The target is a bacterial holo-[acyl-carrier-protein] synthase, the enzyme that attaches the phosphopantetheine arm to acyl carrier protein. The site is a largely helical surface where hydrophobic side chains lie among charged ones, and our binder is a nanobody. All structures and changes in binding here come from computation, not experiment.

Target: MIDGLGTDIIEIARIEAAMNRSPAFSKRLFTEAEVSYCSARGRPAQHFAGRFAAKEAVIKALGRAVPWREIEILNDERGKPVCTLHGKAREIAAGRRVLVSISHCETYSTAVAIALLEA

Starting nanobody: DVQLVESGGGLVQAGGSLRVSCAASGRTSDIQLMGWFRQAPGKEREFVAAIRSSDGSTYYADSVKGRFTISRDSAKNTVYLQMNSLKPEDTAVYYCAAQLFLSSLGRLRVELVDYWGQGTQVTVSS

Co-folded model of the target and the binder:
Amino acid sequence: MIDGLGTDIIEIARIEAAMNRSPAFSKRLFTEAEVSYCSARGRPAQHFAGRFAAKEAVIKALGRAVPWREIEILNDERGKPVCTLHGKAREIAAGRRVLVSISHCETYSTAVAIALLEA
Amino acid sequence: DVQLVESGGGLVQAGGSLRVSCAASGRTSDIQLMGWFRQAPGKEREFVAAIRSSDGSTYYADSVKGRFTISRDSAKNTVYLQMNSLKPEDTAVYYCAAQLFLSSLGRLRVELVDYWGQGTQVTVSS
Repeated sequence: MIDGLGTDIIEIARIEAAMNRSPAFSKRLFTEAEVSYCSARGRPAQHFAGRFAAKEAVIKALGRAVPWREIEILNDERGKPVCTLHGKAREIAAGRRVLVSISHCETYSTAVAIALLEA
Repeated sequence: DVQLVESGGGLVQAGGSLRVSCAASGRTSDIQLMGWFRQAPGKEREFVAAIRSSDGSTYYADSVKGRFTISRDSAKNTVYLQMNSLKPEDTAVYYCAAQLFLSSLGRLRVELVDYWGQGTQVTVSS
């Protein structure tokens, strides 16, 4: 059933500062679709921080390092974050399904990831 | 702006030792992690070792653990990699890396590295 669990919390301001210091920061960590979505929000840094936390949580849940851009977090029609794994990340997942949830307050974004063994 | 300059690479026989160094200059106060990656011909750049600025904690790739030691001279903003018991498989260009962002995992990651050195060649002959 549950094979792994990960959580992460990050200060939104730290992500904002990193993005301002280096424009390449977001391009190295996020897919074009993720950048497009987050940049269109009223508070872009909050959404970037949420996806950063989610990707970190997924790495912890899988128990092995994977390329960050191969962990893609996009919202479905209802606004729920859905994790899609590509390339090496999908191979490392080895058929496990990964669920994510993201939350925030004024200062922090947090995420949880669960890796599920399927029968 | 940070500049990283490696030195100390060269040719050494298997079983030998070599020490490489990386001097950091510029705005070094924001550096959270420094360390080394290496790249052999036809392979991807891989992590070797890192040292954390705040507490001096060190981290090593499994392939070098017990043989390599990373250390720091804070007064000179210089990081060293002492490489002992060298094997032909250690042959690579060794790149110094500086990372300004410290994630919760606290590791030097190629995606999070802000500054790279030019690299120094280490060649281990049989």

Numbering runs sequentially along each chain rather than following an antibody scheme. The nanobody engages mainly through its CDR3 loop, to which every residue mentioned from 100 upward belongs. Its framework residue E44 adds a salt bridge to the target's K88.

What does F to W at position 101 do? The phenylalanine packs against the target's R14, I15, A18, F25 and F52. Predicted affinity falls sharply. Tryptophan reaches target I10 but loses A18, and contacts with F52 shift from S103 to L112. The double ring is probably too bulky for this pocket.

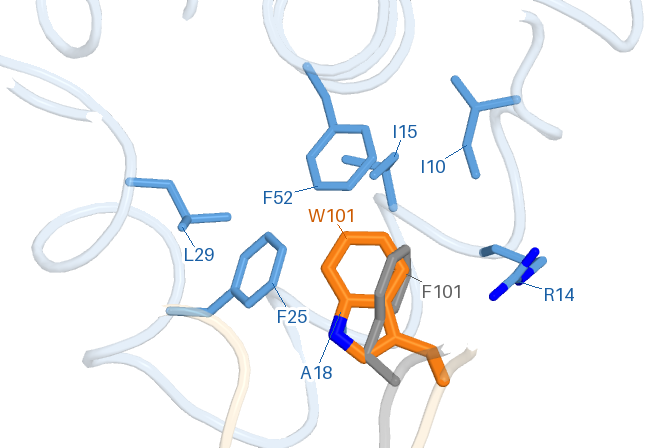
F to W at 101 near target I15, F25 and F52, with the old side chain gray, the new one orange and target residues blue. Each close-up shows one of several predicted models, with close polar atoms joined by dashes; the discussion ignores those that don't recur across predictions.

How about E to D at position 111? The glutamate packs against target L29 and W68 and hydrogen-bonds to the W68 backbone, while its own backbone bonds to R28. Predicted affinity holds steady, and the working design stays as it is. Aspartate gives up L29 but keeps both hydrogen bonds, suggesting that either acid's length will serve.

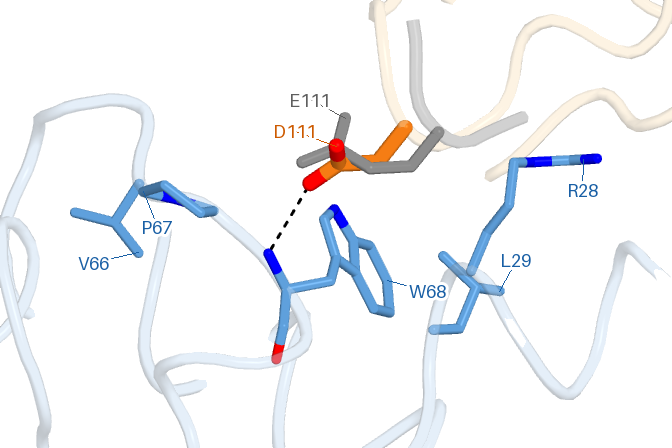
E to D at 111, beside target R28, L29 and W68.

What happens with R to L at position 109? The arginine lies against target W68 and hydrogen-bonds to the backbone of V66. This mutant leaves predicted affinity about where it was and is not kept. Leucine only grazes W68, so arginine's contacts appear dispensable.

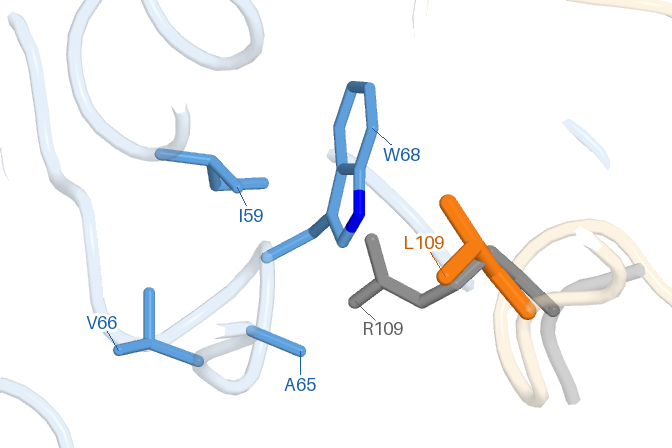
R to L at 109, near target V66 and W68.

What comes of combining D to E at position 30, L to V at 105 and L to I at 112? The binder's D30, in CDR1, has no lasting contact. L105 rests against target E56, I59 and K60, with a backbone hydrogen bond to E56, and L112 meets F25 and L29. Predicted affinity drops steeply, and no reliable complex emerges. Branching nearer the backbone may spoil the fit at 105 or 112, but the substitutions cannot be separated.

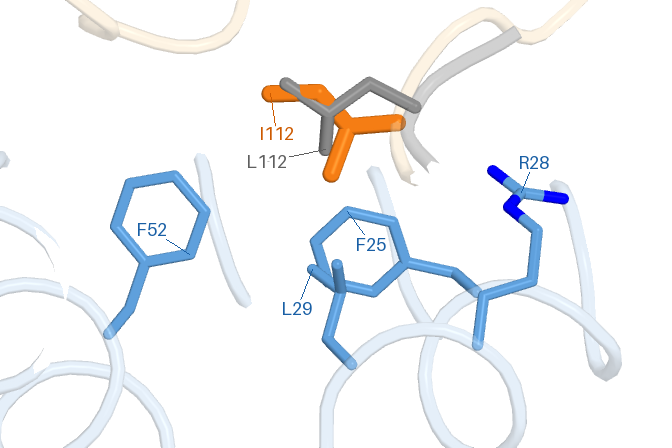
L to I at 112, among target F25, L29 and F52.

And E to A at position 111? This removes the acid that reaches the target's W68 backbone. Predicted affinity falls. Alanine still touches W68 and keeps its backbone bond to R28, but loses the W68 hydrogen bond and the L29 contact. Since aspartate also lost L29 at no cost, the hydrogen bond is the likelier explanation.

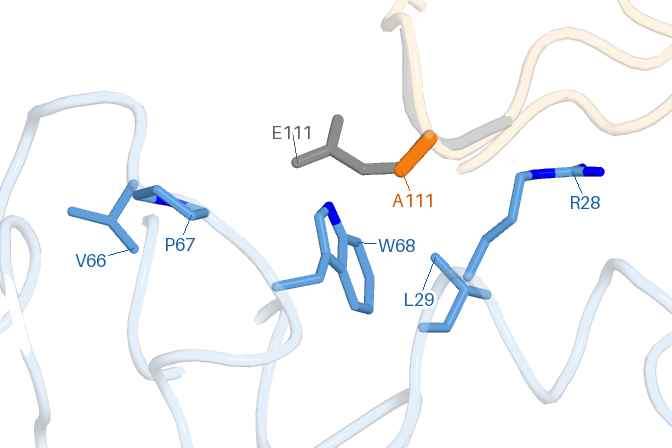
E to A at 111, beside target R28 and W68.

What is the effect of L to I at position 102? The leucine engages target R14 through a backbone hydrogen bond alone. Predicted affinity is essentially unchanged, and leucine stays. Isoleucine makes the same bond, which probably explains the tolerance.

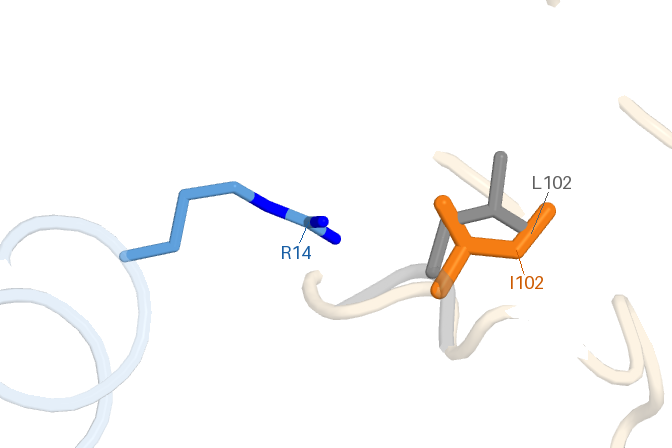
L to I at 102, next to target R14.

How does a mutant with L to Y at position 100, F to G at 101 and D to Y at 114 fare? L100 leans on target R21, F101 fills its pocket and D114 just brushes R28. The result is a large fall in predicted affinity, with no trustworthy binding pose. Emptying the pocket is a plausible cause, though either tyrosine could contribute.

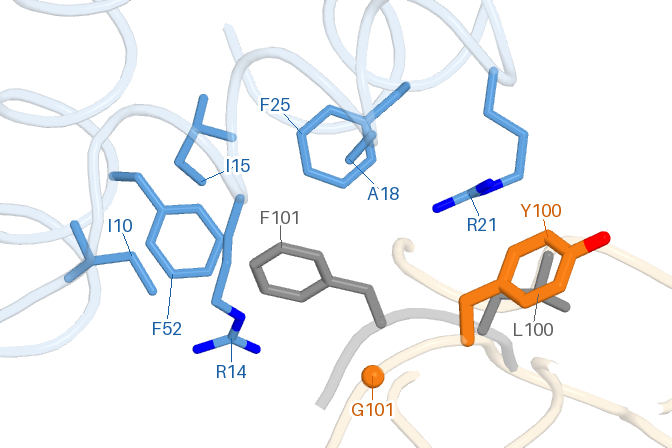
F to G at 101 and L to Y at 100, laid onto the earlier design's pose, near target R21, F25 and F52.

What about S to R at position 104, E to W at 111 and V to W at 113? The serine hydrogen-bonds to target D8, E56 and K60. E111 bonds to R28 and W68, and the V113 backbone also bonds to R28. Predicted affinity plunges, and the nanobody cannot be placed with confidence. Three larger side chains may crowd the interface while removing polar contacts.

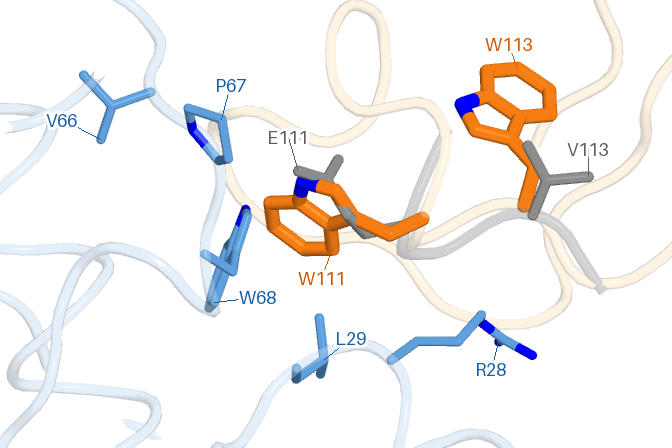
E to W at 111 and V to W at 113, laid onto the earlier design's pose, near target R28 and W68.

What follows from G to P at position 106, R to G at 107 and E to D at 111? Neither G106 nor R107 touches the target consistently, while E111 sits against W68. Predicted affinity rises, and this mutant becomes the working design. D111 keeps both hydrogen bonds and the other two positions still make no lasting contact, while S103 stops packing against target F52 and R109 leaves W68. These contacts don't explain the gain. Aspartate alone was neutral, so the proline and glycine may help by shaping the loop.

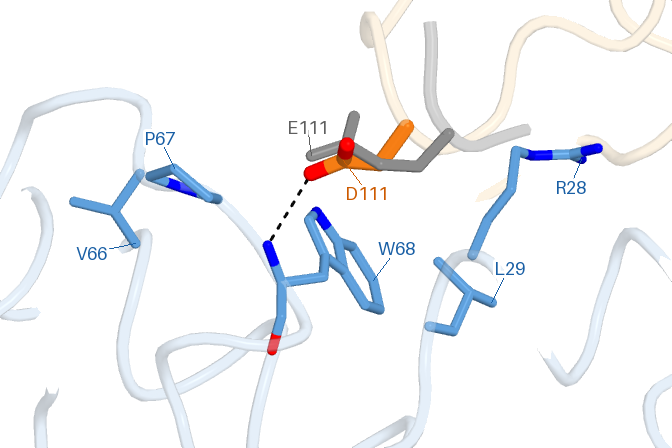
E to D at 111, with target R28, L29 and W68.

Where does R to Q at position 109 take us? In the working design, this arginine has no stable partner on the target. Up goes predicted affinity, and the substitution is carried forward. Glutamine has no stable partner either, but L112 now packs against target W68. The benefit may be indirect, through how the loop settles.

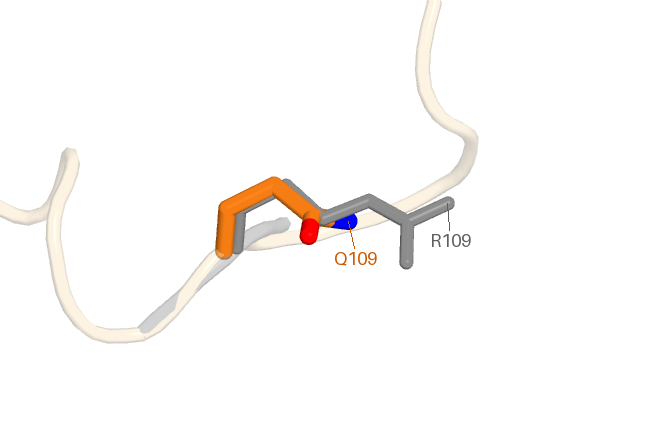
R to Q at 109, with no target residue close enough to draw.

What does D to R at position 114 change? The aspartate now forms a salt bridge with target R28. Predicted affinity falls a long way. Arginine lies against target S22 instead, and the binder's R27 ends up near the like-charged target R21. L102 and S103 lose hydrogen bonds, and a new salt bridge from binder D30 to R21 does not compensate. Reversing the charge probably turns attraction to R28 into repulsion.

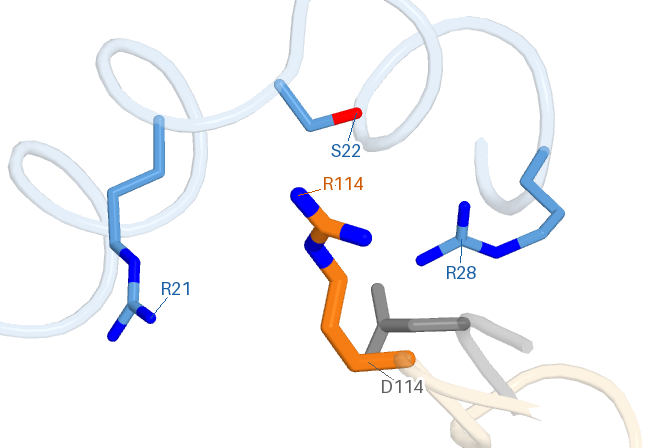
D to R at 114, near target R21, S22 and R28.

How do F to I at position 101, L to I at 105 and D to E at 111 work together? F101 by now touches target I10 as well as its original partners. L105 packs against E56, I59 and K60, and D111 bonds to R28 and W68. There is a fall in predicted affinity. I105 and E111 preserve their positions' contacts, but I101 retains only F25 and F52, and L102 and S104 each lose a hydrogen bond. An underfilled pocket is the leading suspect, though it isn't tested alone.

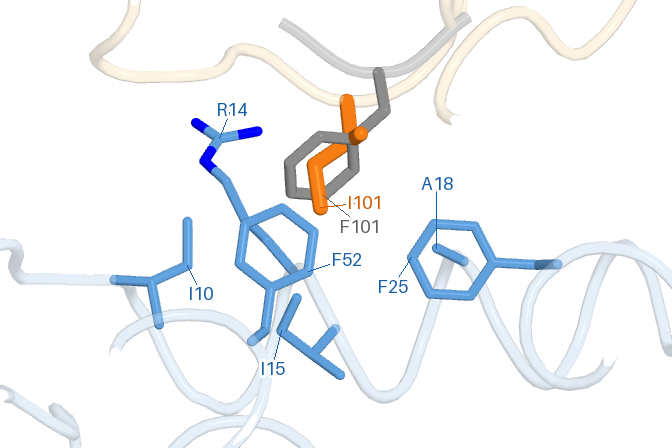
F to I at 101, among target I10, I15, F25 and F52.

What about F to L at position 101, L to Y at 102 and L to R at 105? The old residues fill the pocket, bond to target R14 and cover I59, respectively. Predicted affinity falls with this mutant. L101 misses target I10 and I15, and Y102 loses the R14 bond. R105 forms a salt bridge with E56, but S104 loses its bonds to that residue. Arginine may compete with the serine, adding to the cost of looser packing.

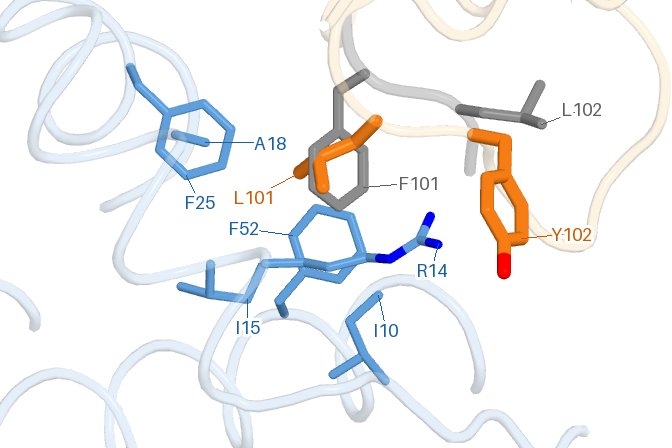
F to L at 101 and L to Y at 102, near target R14, F25 and F52.

What happens with D to G at position 111? The aspartate packs against target W68 and bonds to its backbone. Predicted affinity goes down. Glycine keeps only the backbone bond to R28, although L105 now reaches W68. As with alanine, the missing side-chain hydrogen bond probably matters.

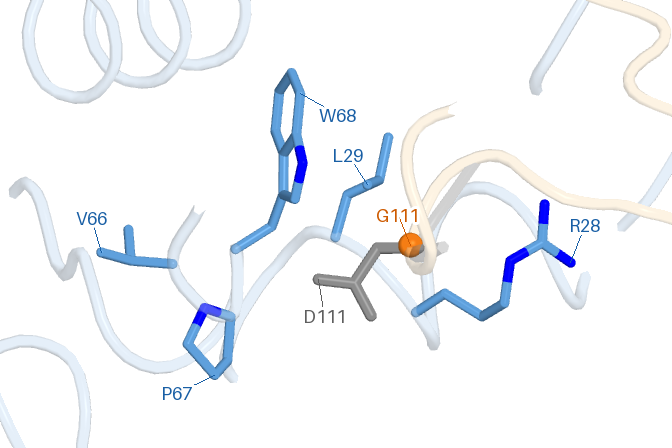
D to G at 111, beside target R28 and W68.

What results from L to F at position 100, F to H at 101 and S to G at 104? L100 contacts target R21, F101 occupies the pocket and S104 bonds to D8, E56 and K60. Predicted affinity falls heavily, leaving no dependable model of the complex. Histidine is polar for such a pocket and glycine lacks serine's hydroxyl, so either could contribute.

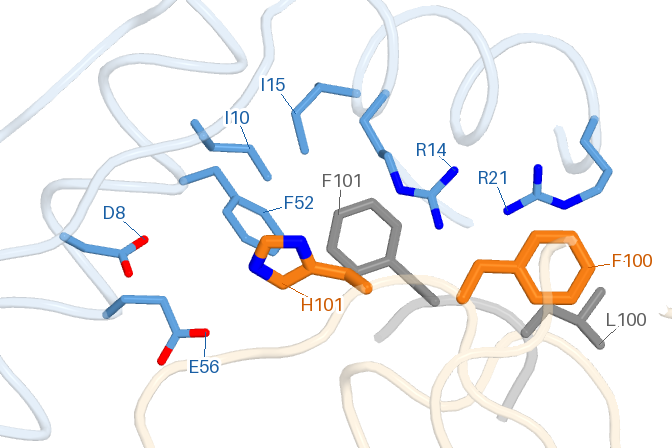
F to H at 101 and L to F at 100, near target I15, R21 and F52.

How does the nanobody respond to F to W at position 101, S to R at 104 and L to V at 112? Besides the pocket and the serine's network, this alters the leucine that now meets target L29, F52 and W68. Predicted affinity falls sharply, and the binding pose is uncertain. Tryptophan was costly alone in the starting design, but the other substitutions may add to the damage.

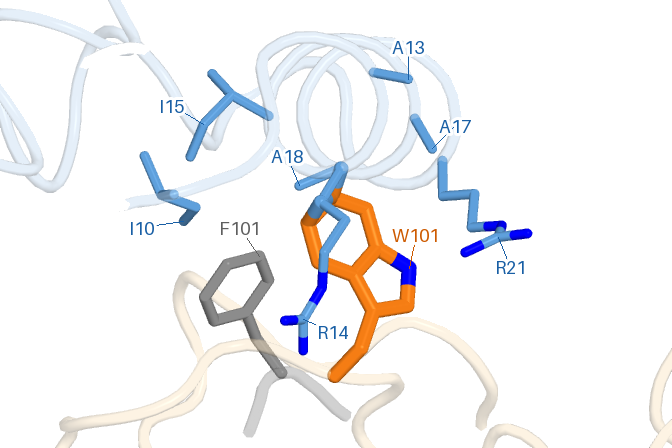
F to W at 101, near target I10, R14, I15 and A18.

The best design is the working design, with predicted affinity far above the start and a confidently modelled interface. It carries G to P at 106, R to G at 107, R to Q at 109 and E to D at 111.

Final nanobody: DVQLVESGGGLVQAGGSLRVSCAASGRTSDIQLMGWFRQAPGKEREFVAAIRSSDGSTYYADSVKGRFTISRDSAKNTVYLQMNSLKPEDTAVYYCAAQLFLSSLPGLQVDLVDYWGQGTQVTVSS

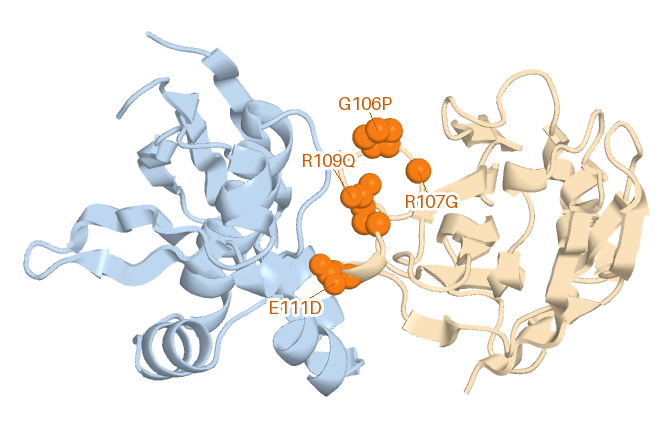
The final complex, with the target pale blue, the binder pale orange and side chains that differ from the start as orange spheres.

For this target, the predictions favor phenylalanine at 101, in the pocket lined by the target's I10, I15, F25 and F52. They favor an acid at 111 to bond to the W68 backbone, and aspartate at 114 to pair with R28. Serine at 104 suits the charged D8, E56 and K60 cluster, and leucines at 105 and 112 cover hydrophobic surface, though these three were changed only in combinations. Away from direct contact, the paired P106 and G107 and the neutral Q109 are preferred. The predictions argue against resizing the side chain at 101, trimming 111 to alanine or glycine, or putting a positive charge at 114.